# Editing a minibinder against a NifX-family protein

The target is a predicted Fe-Mo cluster-binding protein of the NifX family from Lutibacter, possibly a single domain of it: MELIVAITAQNRKEVFDHAGKCRNFLIYQLKDNKLVSKNLLELKKEETLHEFFHADQNVEEVKNPLLGVNILLTGGIGSGAIQKLGKFGVAAHIIEEKDPDLAIEKLLNGTLAAKKPAEHAESAGCNCSCGGGHHHH

The starting binder has 77 residues: QNPFESILEFIEDAEKKKNLSMLQLLEDYAEAQYYKEREKIRRYYKGKKAKEKLKELEKEYEKYKKYIESIIERLSQ

Co-folded model of the target and the binder:
């Protein structure tokens, strides 16, 4: 059983922070919890996530080579793009690691820090310590 | 075919390694597969048959979602 992981890497070396505009992706095949292969995918301009989802077209009938991956790791992506990718079976995550190869190694060994959702608000008090009058500056 | 069974080996290995990052990605993957399969059902089936398939899909997704979340909760203590 395998997972196909794409990482946004516009300069082909570093994790890119704008998934919607990205044309270059490093494609990692994970099998038996090991890295098997690494390849470059270069999208055409009309195949970038921004252009593909904003085109006046039926996206279900148009092939896009990025939509064949299982997981997308990136330095940044909007919530709308995450939702649209989800309908194609692609799970997108924001990461802080800037080295794509190291991000994959950290993912496989359990040390990759993923960007946390803001769900912790109910389990943590605010930084206000007295009377709740503190303002976050 | 069951898209959620395909990740069982990754879930089990992630639990063994205490790999919270992989478990969180696998939870997001399962959710993405759920939405993808919902769209397929809505496109290709109508009426009562679609409703039955959607209910079965939701039961399978909830089973795997709860399984992954229980592991995450245990490992996050």
């Amino acid at each position: 059983m395998e997972l196909i992981v794409a990482i946004t890497a516009q300069n082909r070396k570093e994790v890119f922070d704008h998934a919607g505009k990205c044309r270059n992706f490093l494609i990692y095949q994970l099998k038996d919890n090991k890295l098997v292969s690494k390849n470059l995918l270069e999208l055409k301009k009309e195949e970038t996530l921004h252009e593909f989802f904003h085109a006046d077209q039926n996206v279900e009938e148009v092939k896009n080579p990025l939509l064949g991956v299982n997981i997308l790791l990136t330095g940044g992506i909007g919530s709308g793009a995450i939702q649209k990718l989800g309908k194609f079976g692609v799970a997108a995550h924001i990461i802080e690691e800037k080295d794509p190869d190291l991000a994959i190694e950290k993912l496989l060994n359990g040390t990759l820090a993923a960007k946390k959702p803001a769900e912790h608000a109910e389990s943590a008090g605010c930084n206000c310590s007295c009377g709740g009058g503190h303002h976050h500056h | 075919q069951n898209p959620f069974e395909s990740i069982l080996e990754f879930i089990e290995d992630a639990e063994k390694k205490k790999n919270l990052s992989m478990l969180q990605l696998l939870e997001d993957y399962a959710e993405a597969q759920y939405y993808k399969e919902r769209e397929k059902i809505r496109r290709y089936y109508k009426g009562k048959k679609a409703k039955e398939k959607l209910k079965e899909l939701e039961k399978e997704y909830e089973k795997y979602k709860k399984y992954i979340e229980s592991i995450i909760e245990r490992l996050s203590q």

The binder's first helix lies against target Met1, Glu2, Leu3 and Asn33. Its second helix crosses a largely hydrophobic patch around target Ile71, His93 and Leu107, then passes target Gly89 to reach Glu60. All structures and outcomes here are model predictions, not experimental findings.

Each design edits the best binder so far, called the incumbent, and is compared with it. Edits carry forward only if the design improves on it.

## Design 1: Y29N and Y35Q

In the second helix, binder Tyr29 rests on target Asn70, while binder Tyr35 grazes target Gly86 and Lys87. Which direction does predicted affinity for the target move with Y29N and Y35Q?

Result: Upward, and both edits carry forward. Binder Asn29 hydrogen-bonds to the backbone of target Asn70, and binder Gln35 meets target Gly86. Smaller polar groups may suit this exposed backbone, though neither edit is tested alone.

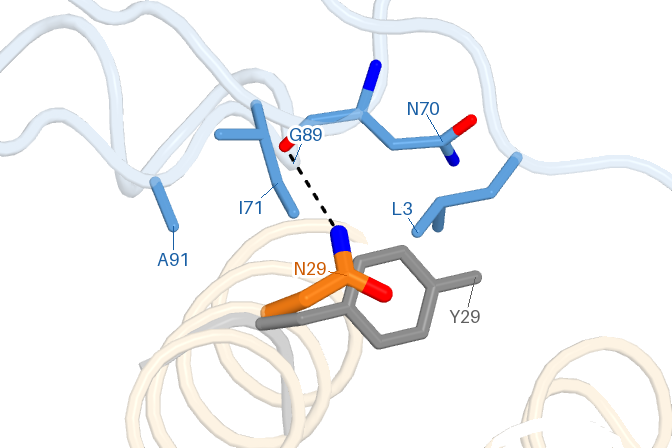
Y29N beside target Asn70 and Gly89, with the old side chain gray, the new one orange and target residues blue. The close-ups each come from a single predicted structure, whose polar contacts are dashed; a bond that most other predictions lack is treated as absent in the text.

## Design 2: S21L and Q35I

Binder Ser21, early in the second helix, hydrogen-bonds to the backbone of target Leu112, and binder Gln35 touches target Gly86. Up, down, or flat: predicted binding after S21L and Q35I?

Result: Down. Binder Leu21 trades the hydrogen bond for contact with target Leu107 and Leu112, while binder Ile35 touches target Lys87. Leucine may be too bulky here, but either edit could be responsible.

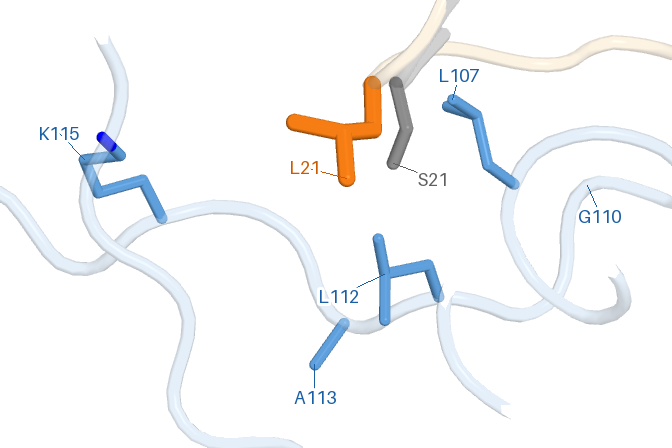
S21L near target Leu107, Gly110 and Leu112.

## Design 3: S6L and R43H

Binder Ser6, in the first helix, touches target Met1. Far along the second, binder Arg43 lies against target Glu60 and forms a salt bridge with Glu61. Which direction does modelled binding move with S6L and R43H?

Result: Nowhere; it stays flat. The leucine still touches target Met1, and the histidine hydrogen-bonds to target Glu60, perhaps making up for the lost salt bridge.

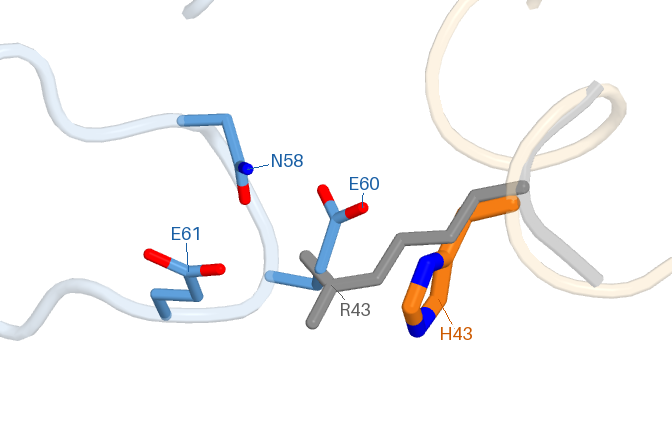
R43H with target Asn58, Glu60 and Glu61.

## Design 4: L26Q and K36L

In the second helix, binder Leu26 contacts target Leu3, and binder Lys36 lies across target Phe88 and Gly89. Which direction does predicted affinity move with L26Q and K36L?

Result: Sharply downward. Binder Leu36 keeps the lysine's contacts, but binder Gln26 hardly reaches target Leu3, and binder Asn29 loses its hydrogen bond. Putting a polar amide in a hydrophobic contact is the likelier cause.

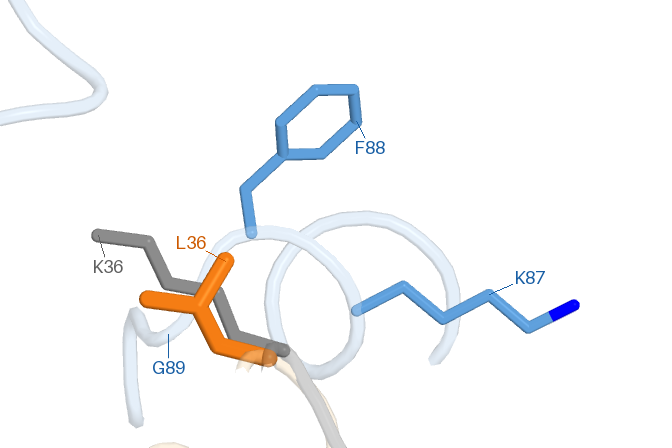
K36L beside target Lys87, Phe88 and Gly89.

## Design 5: E9D and R43Q

Binder Glu9, in the first helix, sits near the like charge of target Asp32, while binder Arg43 engages target Glu60 and Glu61. Up, down, or flat: computed binding after E9D and R43Q?

Result: Flat. The aspartate touches target Met1 but leaves the like charges close together. The glutamine hydrogen-bonds to target Glu60, again suggesting that the salt bridge is replaceable.

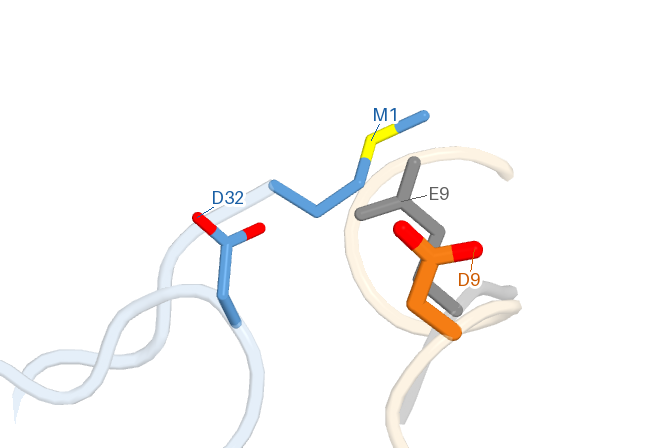
E9D near target Met1 and Asp32.

## Design 6: I7W and Q35W

Binder Ile7, in the first helix, only brushes target Leu3, and binder Gln35 rests on target Gly86. Which direction does predicted binding move with I7W and Q35W?

Result: Nowhere; it stays about level. Binder Trp7 hydrogen-bonds to the backbone of target Glu2, binder Trp35 makes little contact, and binder Asn29 loses its hydrogen bond. Gains and losses may cancel.

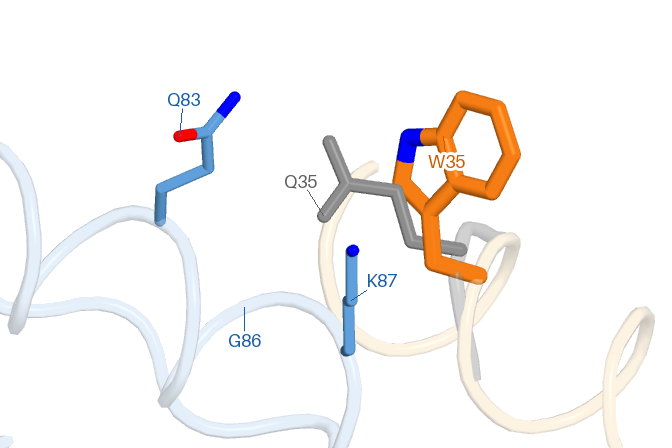
Q35W with target Gln83, Gly86 and Lys87.

## Design 7: F10Y and S21F

Binder Phe10, in the first helix, nestles among target Glu2, Leu3, Leu30 and Asn33. Binder Ser21 bonds to the backbone of target Leu112. Which direction does modelled affinity move with F10Y and S21F?

Result: Downward. The tyrosine hydrogen-bonds to the backbone of target Met1 and Leu30. The new phenylalanine gives up serine's bond but spreads over a target patch including Leu73, His93 and Ile95. These added contacts do not explain the decline.

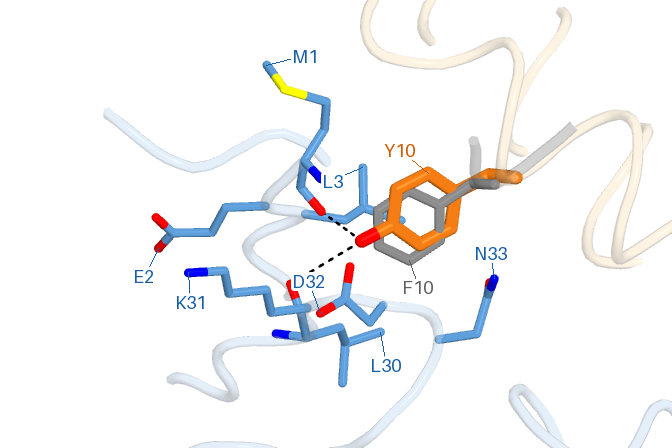
F10Y among target Met1, Leu3, Leu30 and Asn33.

## Design 8: S6V and K36V

Binder Ser6 touches target Met1, and binder Lys36 covers target Phe88 and Gly89. Up, down, or flat: predicted binding after S6V and K36V?

Result: Flat. Binder Val6 adds contact with target Glu2, while binder Val36 retains only target Phe88. Position 36 seems not to need a charge, which points further toward L26Q as the problem in design 4.

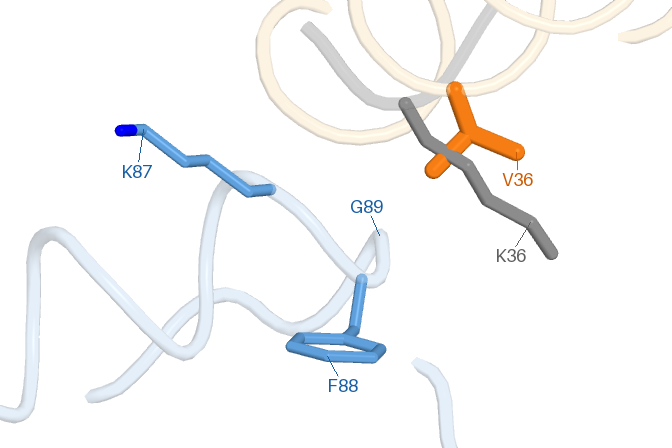
K36V beside target Lys87, Phe88 and Gly89.

## Design 9: D13A and A32M

Binder Asp13, in the first helix, touches target Asn33. In the second, binder Ala32 sits against target Gly86, Gly89 and Val90. Which direction does computed binding move with D13A and A32M?

Result: Downward. Binder Ala13 nearly loses target Asn33, while binder Met32 keeps the old contacts and adds target Ala91. A long side chain may keep the helix from settling against the target's glycines, though D13A could also contribute.

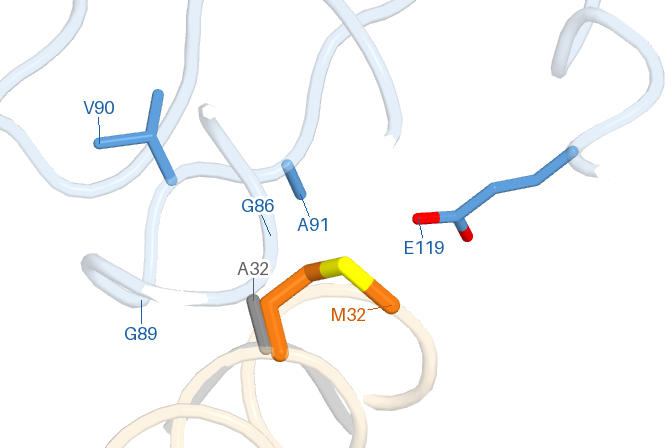
A32M with target Gly86, Gly89, Val90 and Ala91.

## Design 10: S6Q and F10Y

Binder Ser6 meets target Met1, and binder Phe10 contacts target Glu2, Leu3, Leu30 and Asn33. Which direction does predicted affinity move with S6Q and F10Y?

Result: Downward. The glutamine still touches target Met1, and the tyrosine hydrogen-bonds to the backbone of target Met1, Leu30 and Lys31. Since position 6 tolerates other edits and both tyrosine designs decline, F10Y is the suspect. Its bonds may not repay the cost of stripping water from the hydroxyl.

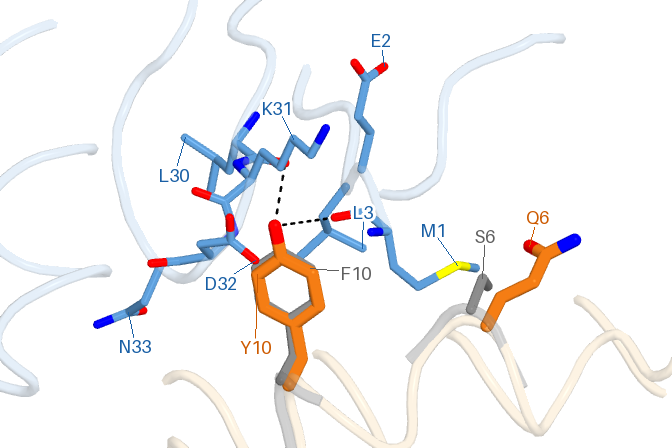
F10Y and S6Q near target Met1, Leu3, Leu30 and Lys31.

## Design 11: S21V and Q24R

Binder Ser21 bonds to the backbone of target Leu112. A turn along, binder Gln24 skims target His93 and Ala114. Up, down, or flat: modelled binding after S21V and Q24R?

Result: Flat. The valine rests against target Gly110 and Leu112, and the arginine finds no lasting partner. Compact packing can apparently stand in for serine's hydrogen bond, so size may matter more at position 21.

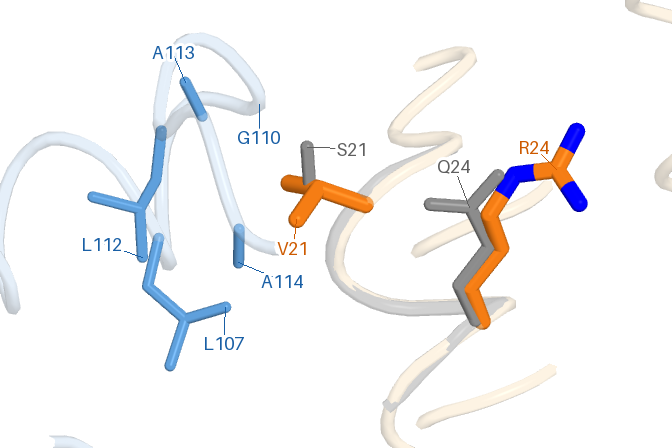
S21V and Q24R with target Gly110, Leu112 and Ala114.

## Design 12: N19Y and Q35M

Binder Asn19, in the loop between the first two helices, hydrogen-bonds to the backbone of target Leu107 and touches Gly110. Binder Gln35 meets target Gly86. Which direction does predicted binding move with N19Y and Q35M?

Result: Steeply downward. The binder can no longer be placed reliably, so its new contacts are unknown. Because position 35 accepts even tryptophan, losing the loop's small hydrogen-bonding anchor is the more plausible cause.

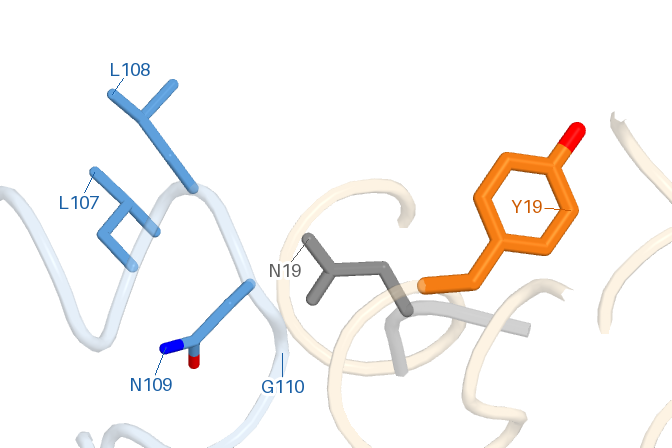
N19Y, laid onto the incumbent's pose, near target Leu107, Leu108 and Gly110.

## Design 13: K17R and L25V

Binder Lys17, late in the first helix, grazes target Asn33. In the second, binder Leu25 contacts target Ile71, Leu73, His93 and Leu107. Which direction does computed affinity move with K17R and L25V?

Result: Upward, giving a new incumbent. The arginine settles against target Asn33, and the valine keeps the patch except for target Leu73. Binder Ser21 gains a hydrogen bond to the backbone of target Gly110. The smaller valine may let the helix sit closer, but the edits' effects are not separated.

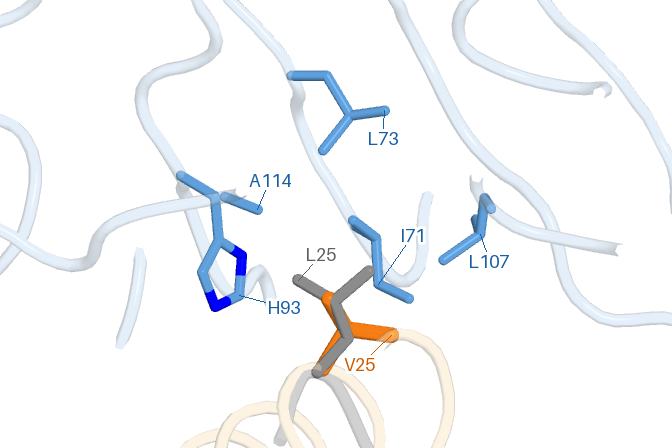
L25V among target Ile71, Leu73, His93 and Leu107.

## Design 14: Q33L and E39I

In the second helix, binder Gln33 hydrogen-bonds to the backbone of target Gly89. Binder Glu39 touches target Lys87 and lies near target Glu60, which shares its charge. Up, down, or flat: predicted binding after Q33L and E39I?

Result: Up, and both edits join the incumbent. The isoleucine keeps contact with target Lys87, while the leucine scarcely meets target Gly89. Binder Asn29 gains packing and a further hydrogen bond with target Asn70. Less charge repulsion and a better-seated asparagine may both help.

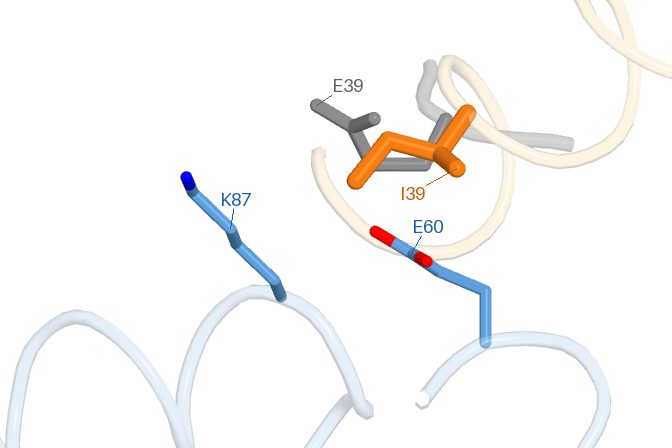
E39I with target Glu60 and Lys87.

## Design 15: E27L and Y44N

Binder Glu27 and Tyr44, both in the second helix, have no consistent contact with the target. Which direction does modelled binding move with E27L and Y44N?

Result: Nowhere; it stays flat. Neither replacement engages the target, which probably explains the tolerance. Binder Asp28 gains a salt bridge to target Lys116 without evident benefit.

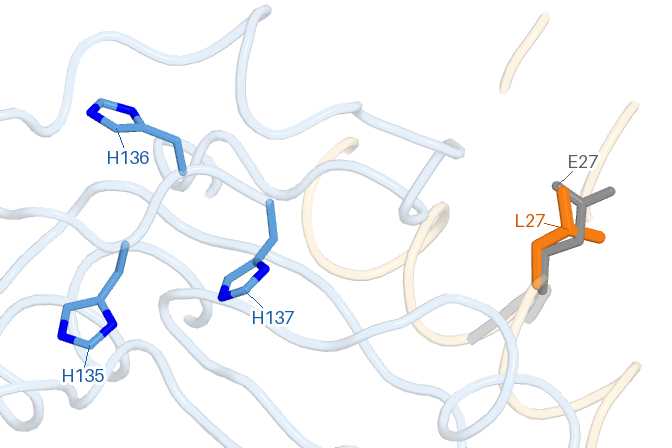
E27L with target His135, His136 and His137.

## Design 16: R17K and E27Y

Binder Arg17 lies against target Asn33, while binder Glu27 has no regular target partner. Which direction does predicted affinity move with R17K and E27Y?

Result: Downward. The lysine only brushes target Asn33, and the tyrosine finds no stable contact. Binder Glu9 loses a salt bridge to target Lys31, and binder Asn29 loses a bond to target Asn70. Together with design 13, this suggests that arginine helps at position 17, although the tyrosine may share the blame.

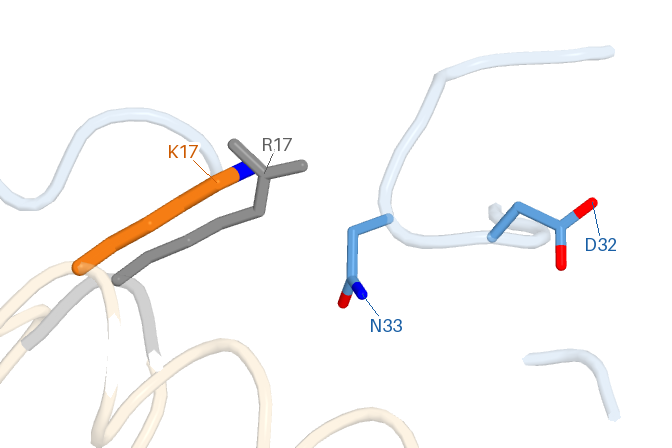
R17K beside target Asp32 and Asn33.

## Design 17: N29Q and L33K

Binder Asn29 hydrogen-bonds to target Asn70, at both side chain and backbone, and to the backbone of target Gly89, which binder Leu33 grazes. Up, down, or flat: computed binding after N29Q and L33K?

Result: Down. The glutamine keeps the bond to target Gly89 but merely rests against Asn70 and Ile71, and the lysine makes little contact. Glutamine's extra methylene probably carries its amide out of bonding position, though the added charge could matter too.

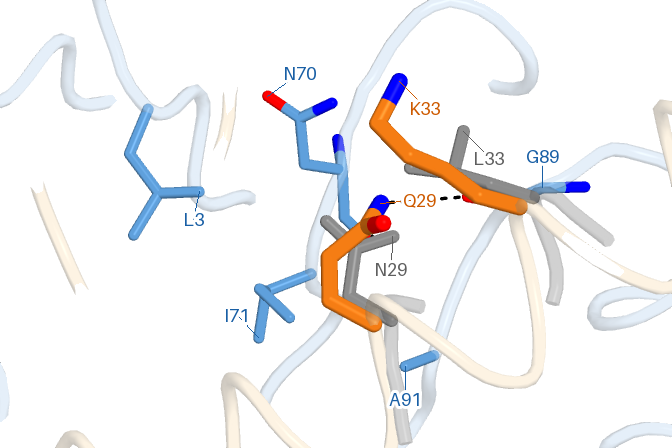
N29Q and L33K near target Asn70, Ile71 and Gly89.

## Design 18: S21R and A32R

Binder Ser21 bonds to the backbone of target Gly110 and Leu112, and binder Ala32 sits against target Gly86, Gly89 and Val90. Which direction does predicted binding move with S21R and A32R?

Result: Far downward. Binder Arg21 bonds instead to target His93 and the backbone of Ile94 and Ala113, while binder Arg32 adds contact with target Ala91. The binder shifts, its Asn19 losing a bond to target Leu108 and its Met22 leaving target Leu3. The long side chains probably cannot fit the original arrangement.

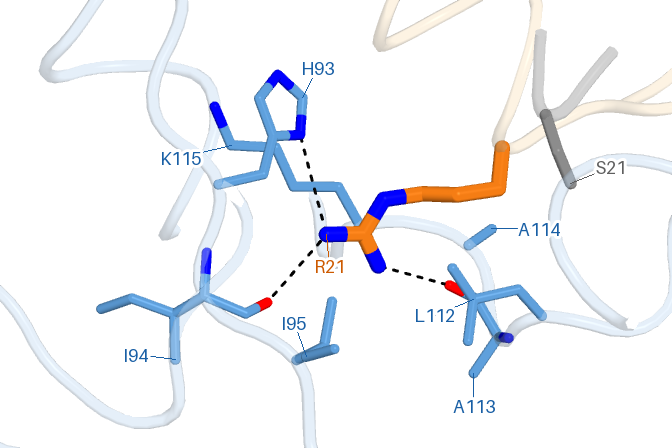
S21R among target His93, Ile94, Leu112 and Ala113.

## What this target wants from a binder

The overall best is design 14, which carries K17R, L25V, Y29N, Q33L, Y35Q and E39I. It is predicted to bind far better than the start, with a confidently modelled interface.

Its sequence is: QNPFESILEFIEDAEKRKNLSMLQVLEDNAEALYQKERIKIRRYYKGKKAKEKLKELEKEYEKYKKYIESIIERLSQ

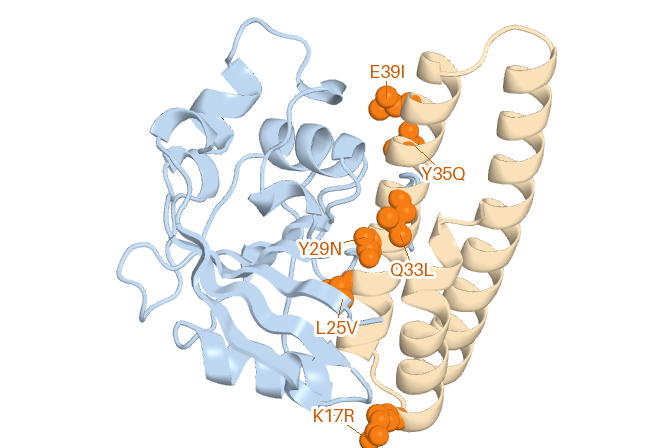
The final complex, with the target pale blue, the binder pale orange and side chains that differ from the start as orange spheres.

The predictions favor short polar side chains that reach the target's backbone: binder Asn19 at target Leu107 and Leu108, binder Ser21 at target Gly110 and Leu112, and binder Asn29 at target Asn70 and Gly89. They also favor a hydrophobic center, where binder Phe10, Met22, Val25 and Leu26 together cover target Leu3, Ile71, His93 and Leu107. Binder Asp28 bonds to target His93, but neither it nor binder Met22 is ever varied.

At the edges, the predictions lean toward binder Arg17 against target Asn33 and an uncharged residue at binder position 39, near target Glu60. Binder positions 6, 36 and 43 appear more forgiving.

Because the edits come in pairs, what to avoid is an inference. The predictions disfavor bulk at binder positions 19, 21 and 32, tyrosine at 10, and glutamine at 26 or 29. On this surface, they tend to reward a close fit by compact side chains over the extra contacts of large ones.